# Substitutions in a minibinder against a YceI-like protein

The surface this binder covers is a stretch of β-strands and neighbouring loops on a lipid/polyisoprenoid-binding YceI-like domain-containing protein. Acidic side chains, glycines and a few nonpolar groups share this surface, and the 76-residue minibinder lays its third helix across it. All structures here are computed, and every effect on binding is a judgement drawn from a predicted interface, with nothing measured.

Target sequence: MANWTIDTAHTETAFSVKHMGLANVRGNFQTTSGTVTTDDSGKITAIDAKIDAASVDTRNADRDNHLKSADFFDVEKFPDIHFVSTSIESKDEDEYIIKGDLTIKDVTKPISFDAEIGAPIDDPYGLKRSGASLSFSIDRRDFKLTWSQALANGSLVVGNKIKITVDAEITQNPVA

Starting binder sequence: GPSPEEAREFLAHMTPAQRRELAQILRDQEAVDAEARAAGNGSGAVQDRIWHKFFKVYMQLRFRIARLRKQLREMQ

Folding the sequences together gives this model.
Amino acid sequence: MANWTIDTAHTETAFSVKHMGLANVRGNFQTTSGTVTTDDSGKITAIDAKIDAASVDTRNADRDNHLKSADFFDVEKFPDIHFVSTSIESKDEDEYIIKGDLTIKDVTKPISFDAEIGAPIDDPYGLKRSGASLSFSIDRRDFKLTWSQALANGSLVVGNKIKITVDAEITQNPVA
Amino acid sequence: GPSPEEAREFLAHMTPAQRRELAQILRDQEAVDAEARAAGNGSGAVQDRIWHKFFKVYMQLRFRIARLRKQLREMQ
Repeated sequence: MANWTIDTAHTETAFSVKHMGLANVRGNFQTTSGTVTTDDSGKITAIDAKIDAASVDTRNADRDNHLKSADFFDVEKFPDIHFVSTSIESKDEDEYIIKGDLTIKDVTKPISFDAEIGAPIDDPYGLKRSGASLSFSIDRRDFKLTWSQALANGSLVVGNKIKITVDAEITQNPVA
Repeated sequence: GPSPEEAREFLAHMTPAQRRELAQILRDQEAVDAEARAAGNGSGAVQDRIWHKFFKVYMQLRFRIARLRKQLREMQ
């Protein structure tokens, strides 16, 4: 059994949502942390990941402050977006099907996604390191993220389907 | 690092965008090495960033090759 830590400095969690006009709204969460567990054969058996909701960055300070407020994420009350795996199956070389419970605010929903996770290599610091790439979509209404702003010109509601992509690095914890 | 066989496979499957990204990584490494020689003590933060850019390209290539192998098996 081995434990792995998500490298927050080299992990990106991005989101996008279709704007009913022309351009997608895009942002990221700057801090994603957590742990991954592997068995003795190197099979991934558990994932527990947290996104700091206050780390949201859309490159617009007023929008970021609104997203952190009680109108949306309410980060004072719900600081973390949390994922805990319930099933992990190897599908093919470097390919996995991952299922688990996603909690945003006070709502927990099951999600499923494909992930690409490579075999580890040695990094320059003497740690084993691997990379992961995955994406999934949610309907923001399922998580009480229902704020909708009518723009001053009388148009445009941001779509309900939020695409999330994660590009992560994980490092193996020292063996006790 | 990758085995010689992996390295040949990666090179054969690189997109023009990946080639440009790798070329930029190599130029950045040369600049850091030149700065380190001039200063006597290289910047660990800059070398860390360059290694991680390489690691991201390496992982992207690894995943692309795995997808191609799967597609070829499914065509059989």

Each trial alters the parent sequence, meaning the best design so far, and is compared with it. Substitutions are always in the binder.

## Trial 1

Q: What happens when F63K puts a lysine in helix 3?

A: The modelled interaction gets much weaker. In the parent sequence, F63 rests against the target's D94, E116, I117, G118 and S133. With lysine, the binder can no longer be placed reliably. The nearby acids might seem to invite a positive charge, but this site probably needs a flat, nonpolar ring to cover the strand surface. The substitution is dropped.

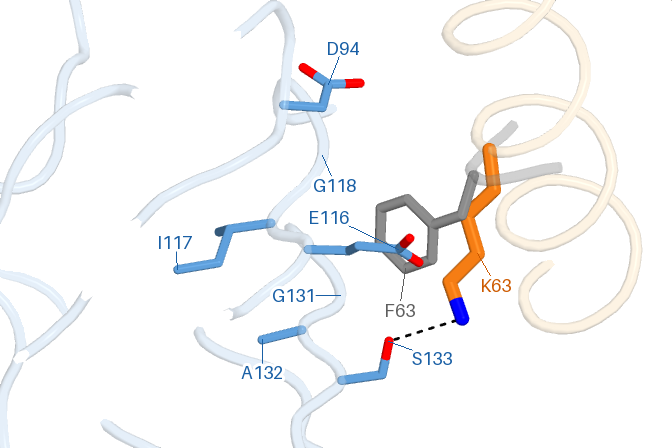
F63K near the target's D94, E116, I117, G118 and S133, with the old side chain in gray, the new one in orange and target residues in blue. Here and below, any dashes link polar atoms that lie close in one sampled model; the description keeps to bonds found in a majority of the models.

## Trial 2

Q: How does the binder fare with F63Y and K70I together?

A: It is a far poorer predicted binder. Of the target residues that F63 touches, Y63 keeps only E116. Binder K70 sits near the target's like-charged K91, touches D92 and forms a salt bridge with E95, whereas I70 only touches D92.

Binder R62 gains a hydrogen bond to the target's A119 backbone, but M59, R62 and A66 lose their packing against the target's G131, D94 and E93, respectively. A poorly accommodated hydroxyl, the lost salt bridge or both could be responsible. Neither substitution is kept.

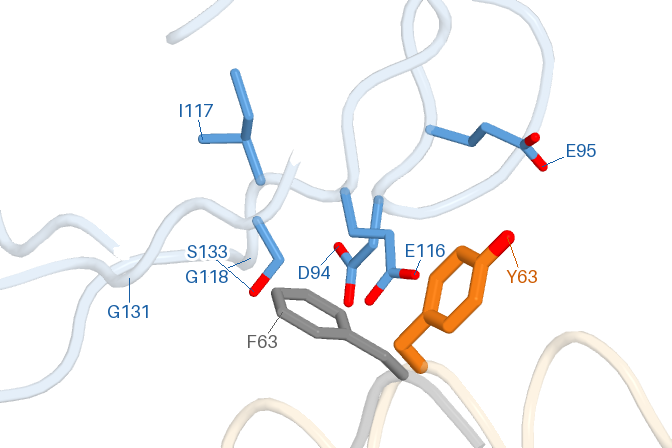
F63Y beside the target's D94, E116, I117, G118 and S133.

## Trial 3

Q: Does R69K, an exchange of one basic residue for another, matter?

A: The modelled interaction is essentially unchanged. Like arginine, lysine forms a salt bridge with the target's loop residue E93, so either positive group seems to serve. The parent sequence retains R69.

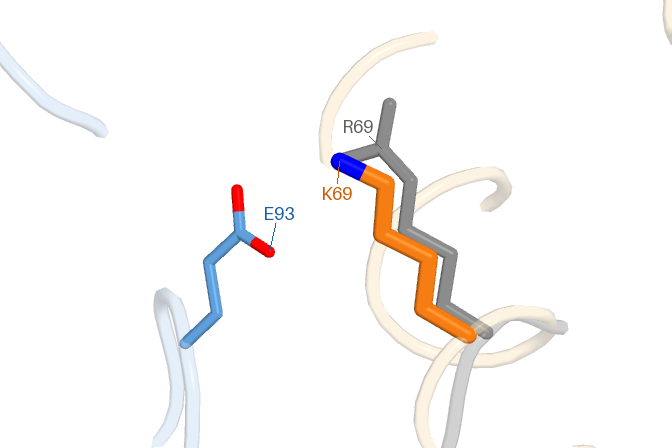
R69K with the target's E93.

## Trial 4

Q: What follows from combining F55I and K70E?

A: The modelled interaction weakens sharply, and no dependable arrangement of the complex emerges. Binder F55 normally covers the target's I121, R129, S130, G131 and E169, a patch that the smaller, branched isoleucine may fill poorly. Glutamate at binder position 70 would also bring negative charge toward the target's D92 and E95. Their separate effects are unknown, and both are discarded.

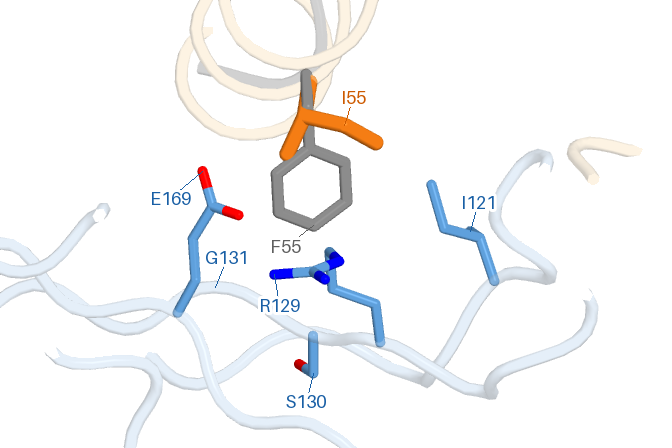
F55I among the target's I121, R129, S130, G131 and E169.

## Trial 5

Q: What do the adjacent substitutions W51N and H52D do?

A: They give a poorer predicted binder. Binder W51 lies against the target's D123, P124 and R129. The smaller N51 keeps P124 and adds a hydrogen bond to the target's Y125.

Binder H52 touches the target's H10 and R129 and hydrogen-bonds to E169. D52 still touches H10 but places a negative charge near E169, against which binder K56 also stops packing. Reduced coverage and charge repulsion are both plausible costs. The parent sequence stands.

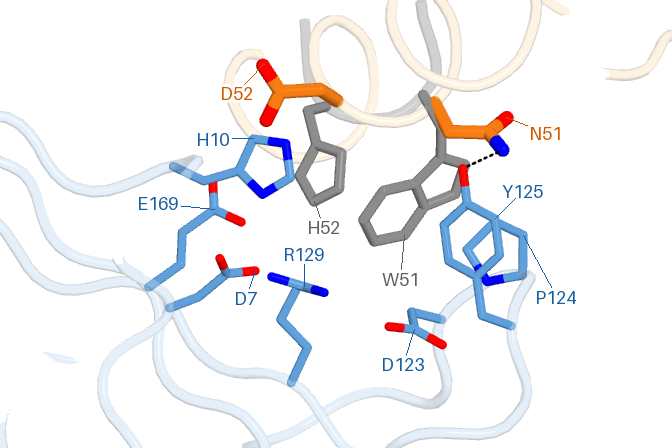
W51N and H52D with the target's H10, D123, P124, Y125, R129 and E169.

## Trial 6

Q: What is the effect of F54Y, which adds a hydroxyl to a helix 3 ring?

A: The modelled interaction gets stronger. Neither phenylalanine nor tyrosine here touches the target consistently. Elsewhere, binder D48 now rests against the target's Y125, and binder M59 reaches the target's G118. The helix may sit a little differently, though the contacts do not show how the hydroxyl would cause that. F54Y enters the parent sequence.

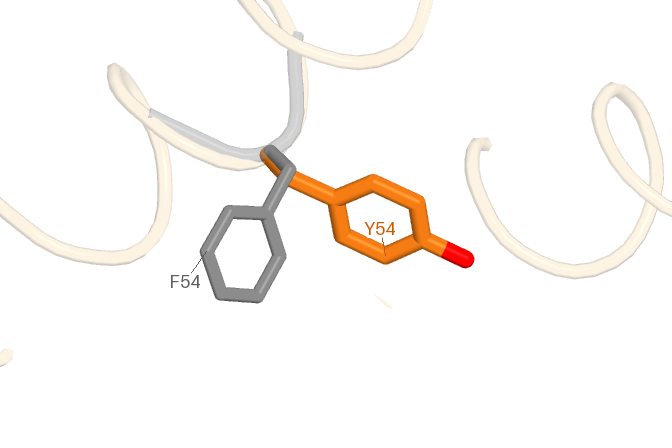
F54Y, with no target residue close enough to be drawn.

## Trial 7

Q: How does Q60R, in the same helix, affect the design?

A: The result is a better predicted binder. Q60 only grazes the target's S133, and R60 has no lasting partner on the target. Extra positive charge might suit this acidic surface from a distance, but no direct contact accounts for the gain. Q60R is carried forward alongside F54Y.

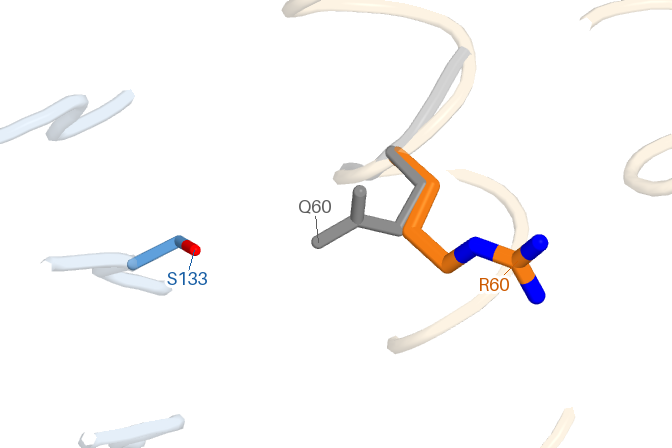
Q60R near the target's S133.

## Trial 8

Q: What does R73K do near the binder's C-terminus?

A: The modelled interaction stays about level. R73 forms a salt bridge with the target's D92, while K73 makes no persistent contact. This pairing at the edge of the interface therefore appears to contribute little. R73 stays in the parent sequence.

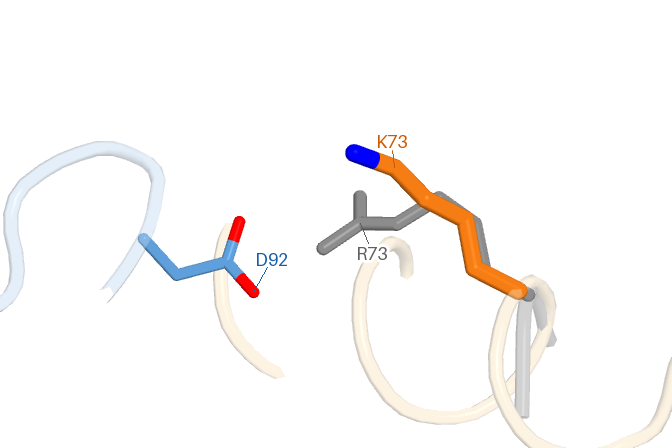
R73K with the target's D92.

## Trial 9

Q: What happens when Y58L replaces an aromatic side chain with an aliphatic one?

A: A much poorer predicted binder results. Y58 leans on the target's I121, and L58 fails to maintain that contact. Binder M59 also loses the target's G118, although K56 gains a hydrogen bond to the backbone of the target's D167. Leucine is hydrophobic but probably lacks the reach and broad face needed to cover I121. Y58 is retained.

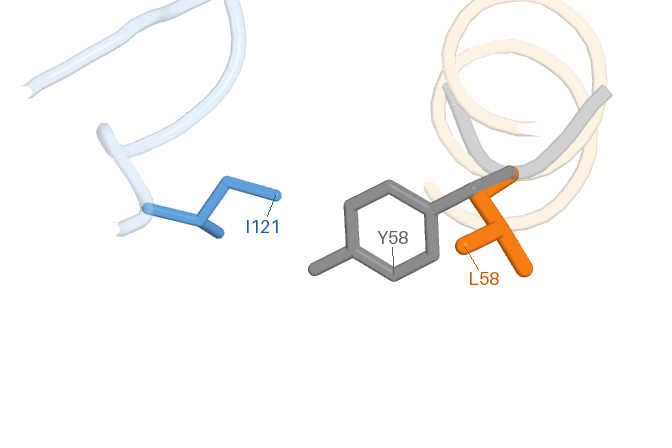
Y58L beside the target's I121.

## Trial 10

Q: How does F63Y perform when paired with K70N?

A: The modelled interaction becomes far weaker. Y63 again touches only the target's E116. N70 hydrogen-bonds to the target's D92 but gives up the salt bridge with E95. Binder H52 gains packing against the target's E169, while D48 stops packing against the target's Y125, R62 loses the target's G118, and R67 loses its salt bridge to E116.

Both designs containing F63Y show the same shrunken footprint at that position, which casts suspicion on the hydroxyl. Both also remove K70, however, so the cause remains unresolved. The pair is set aside.

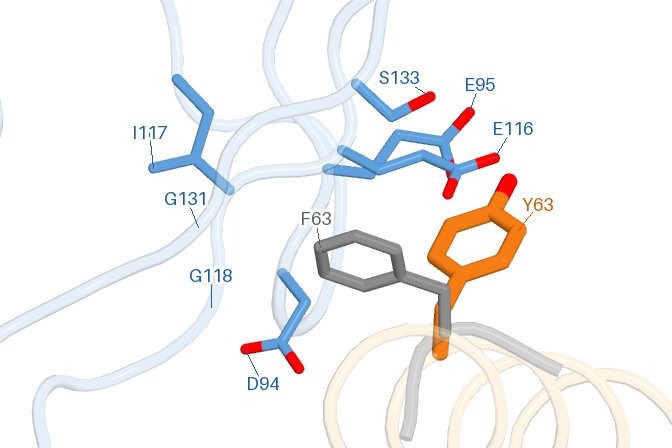
F63Y with the target's D94, E116, I117, G118 and S133.

## Trial 11

Q: What does F55R do on its own?

A: It makes a far poorer predicted binder, whose position on the target becomes uncertain. Arginine could in principle pair with the target's E169, but it would bring charge beside the target's R129 and nonpolar I121. The patch seems to depend on the close, uncharged fit of phenylalanine, which also agrees with the F55I result. The parent sequence keeps F55.

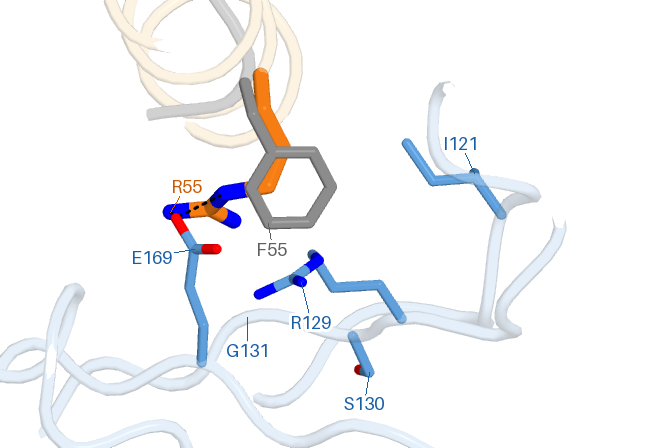
F55R among the target's I121, R129, S130, G131 and E169.

## Trial 12

Q: What comes of making D48E and R64L together?

A: The modelled interaction strengthens. The longer E48 still lies against the target's Y125, though without the hydrogen bond that D48 makes. L64 gives up the salt bridge that R64 forms with the target's E116 and finds no regular partner. Binder H52 now packs against the target's Y125 and F63 reaches the target's A132, while M59 loses the target's G118.

Glutamate and leucine both favor helices, and improved seating of the rings may outweigh the lost polar contacts. Neither substitution can be credited alone, and both join the parent sequence.

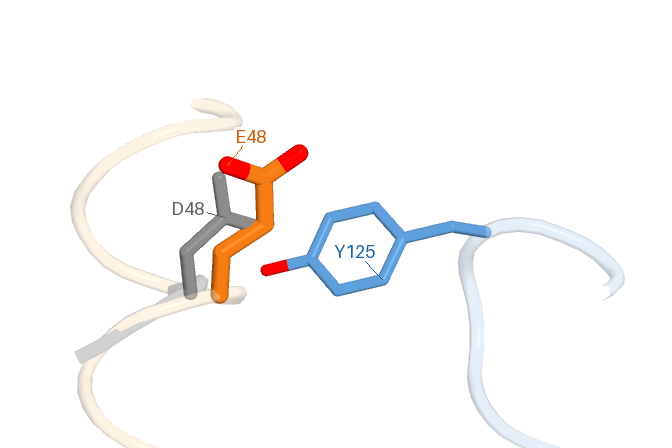
D48E beside the target's Y125.

## Trial 13

Q: What happens with a larger aromatic side chain, as in F55W?

A: The modelled interaction gets much weaker. W55 touches the same target residues as F55, but its neighbours suffer. Binder H52 loses both its hydrogen bond and its packing with the target's Y125, and Y58 comes away from the target's I121. The bulkier ring may push the helix out of place. Together with the isoleucine and arginine designs, this suggests that size and shape matter here as well as chemistry. F55 remains.

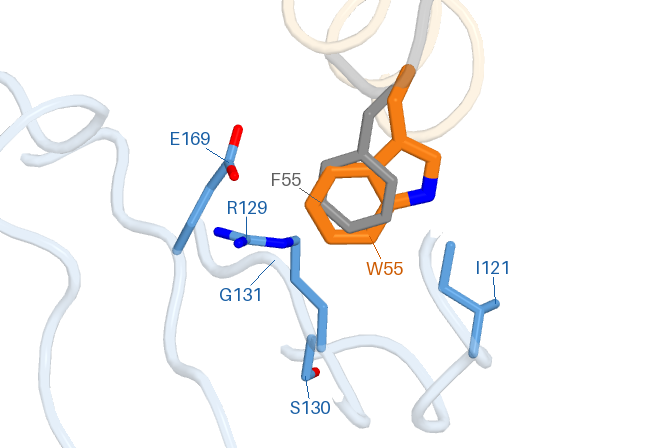
F55W against the target's I121, R129, S130, G131 and E169.

## Trial 14

Q: How does E48H, early in helix 3, change things?

A: The design is neither a better nor a poorer predicted binder. H48 keeps the contact with the target's Y125 and adds P124. This loop apparently accepts different side chains, and a negative charge seems unnecessary here. The parent sequence continues with E48.

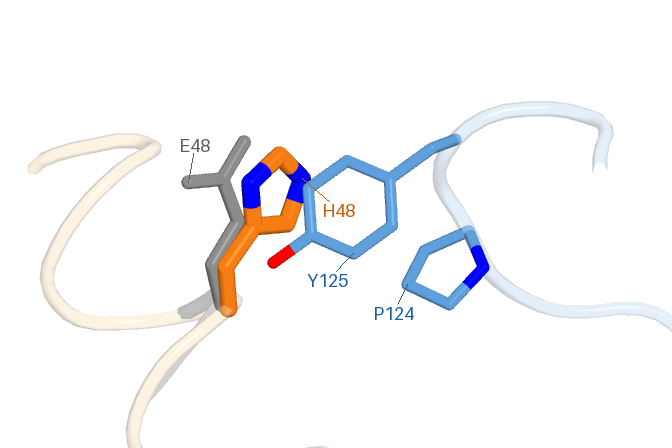
E48H with the target's P124 and Y125.

## Trial 15

Q: What is the result of M59R combined with A66I?

A: The modelled interaction gets weaker. Like methionine, R59 touches the target's G131, and it adds salt bridges to D167 and E169. I66 touches the target's E93 and D94, just as alanine does. Binder R60 and R62 also gain salt bridges, to the target's D167 and E93, respectively.

However, binder K56 loses its hydrogen bond to the target's H10 backbone, along with its packing and salt bridge with E169. R59 may displace this well-placed lysine, although the extra bulk of I66 could also contribute. Neither substitution is adopted.

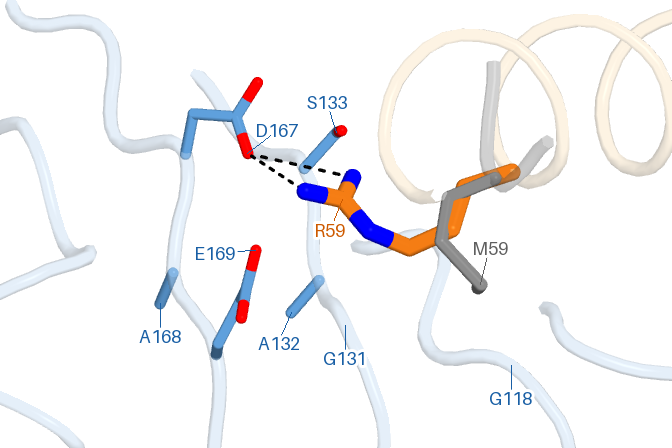
M59R near the target's G131, D167 and E169.

## Trial 16

Q: What do E9R and F10L do in helix 1?

A: The modelled interaction hardly moves. Neither binder position engages the target consistently, before or after substitution, which probably explains the indifference. The parent sequence is left as it is.

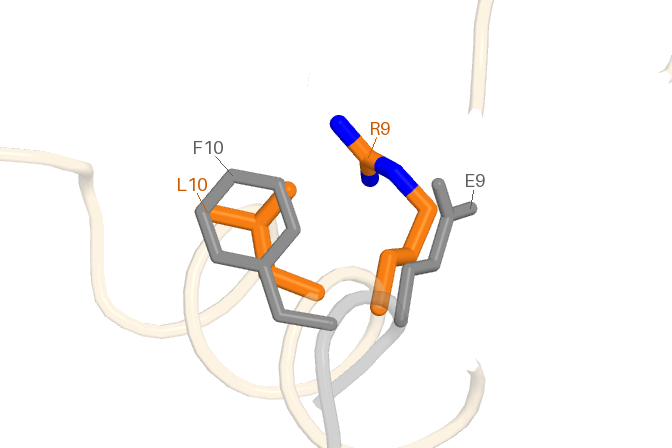
E9R and F10L, with no target residue near enough to be drawn.

## What the target favors

The best design comes from trial 12 and carries D48E, F54Y, Q60R and R64L. It is a far better predicted binder than the starting design, and its interface is modelled with confidence.

Final binder sequence: GPSPEEAREFLAHMTPAQRRELAQILRDQEAVDAEARAAGNGSGAVQERIWHKYFKVYMRLRFLIARLRKQLREMQ

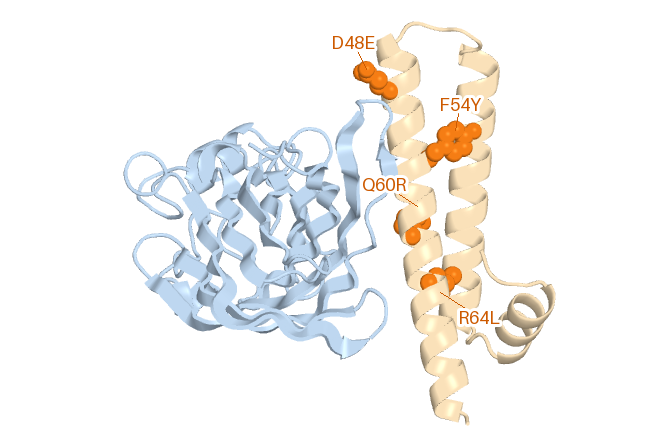
The whole final complex, with the target in pale blue, the binder in pale orange and side chains that differ from the start as orange spheres.

The predictions favor a helix anchored by aromatic side chains. Binder F55 covers the target's I121, R129, S130, G131 and E169, Y58 adds cover over I121, and F63 occupies the patch around the target's G118. They argue against arginine or tryptophan at 55, leucine at 58 and lysine at 63. Isoleucine at 55 and tyrosine at 63 are also suspect, though tested only alongside changes to K70.

Around these rings, the predictions favor keeping W51 by the target's P124 and R129, H52 by the target's Y125 and E169, and uncharged M59 and small A66, though this evidence comes from paired substitutions. Binder K56, R62, R67 and K70 meet the target's acids in the best model, so negative charge nearby looks risky, as does crowding K56. The peripheral positions 48, 69 and 73 appear more forgiving.

Finally, the predicted gains involve positions 48, 54, 60 and 64, which touch the target little or not at all in the best design. The predictions favor preserving the aromatic core and adjusting the residues around it, without assuming that extra salt bridges will help.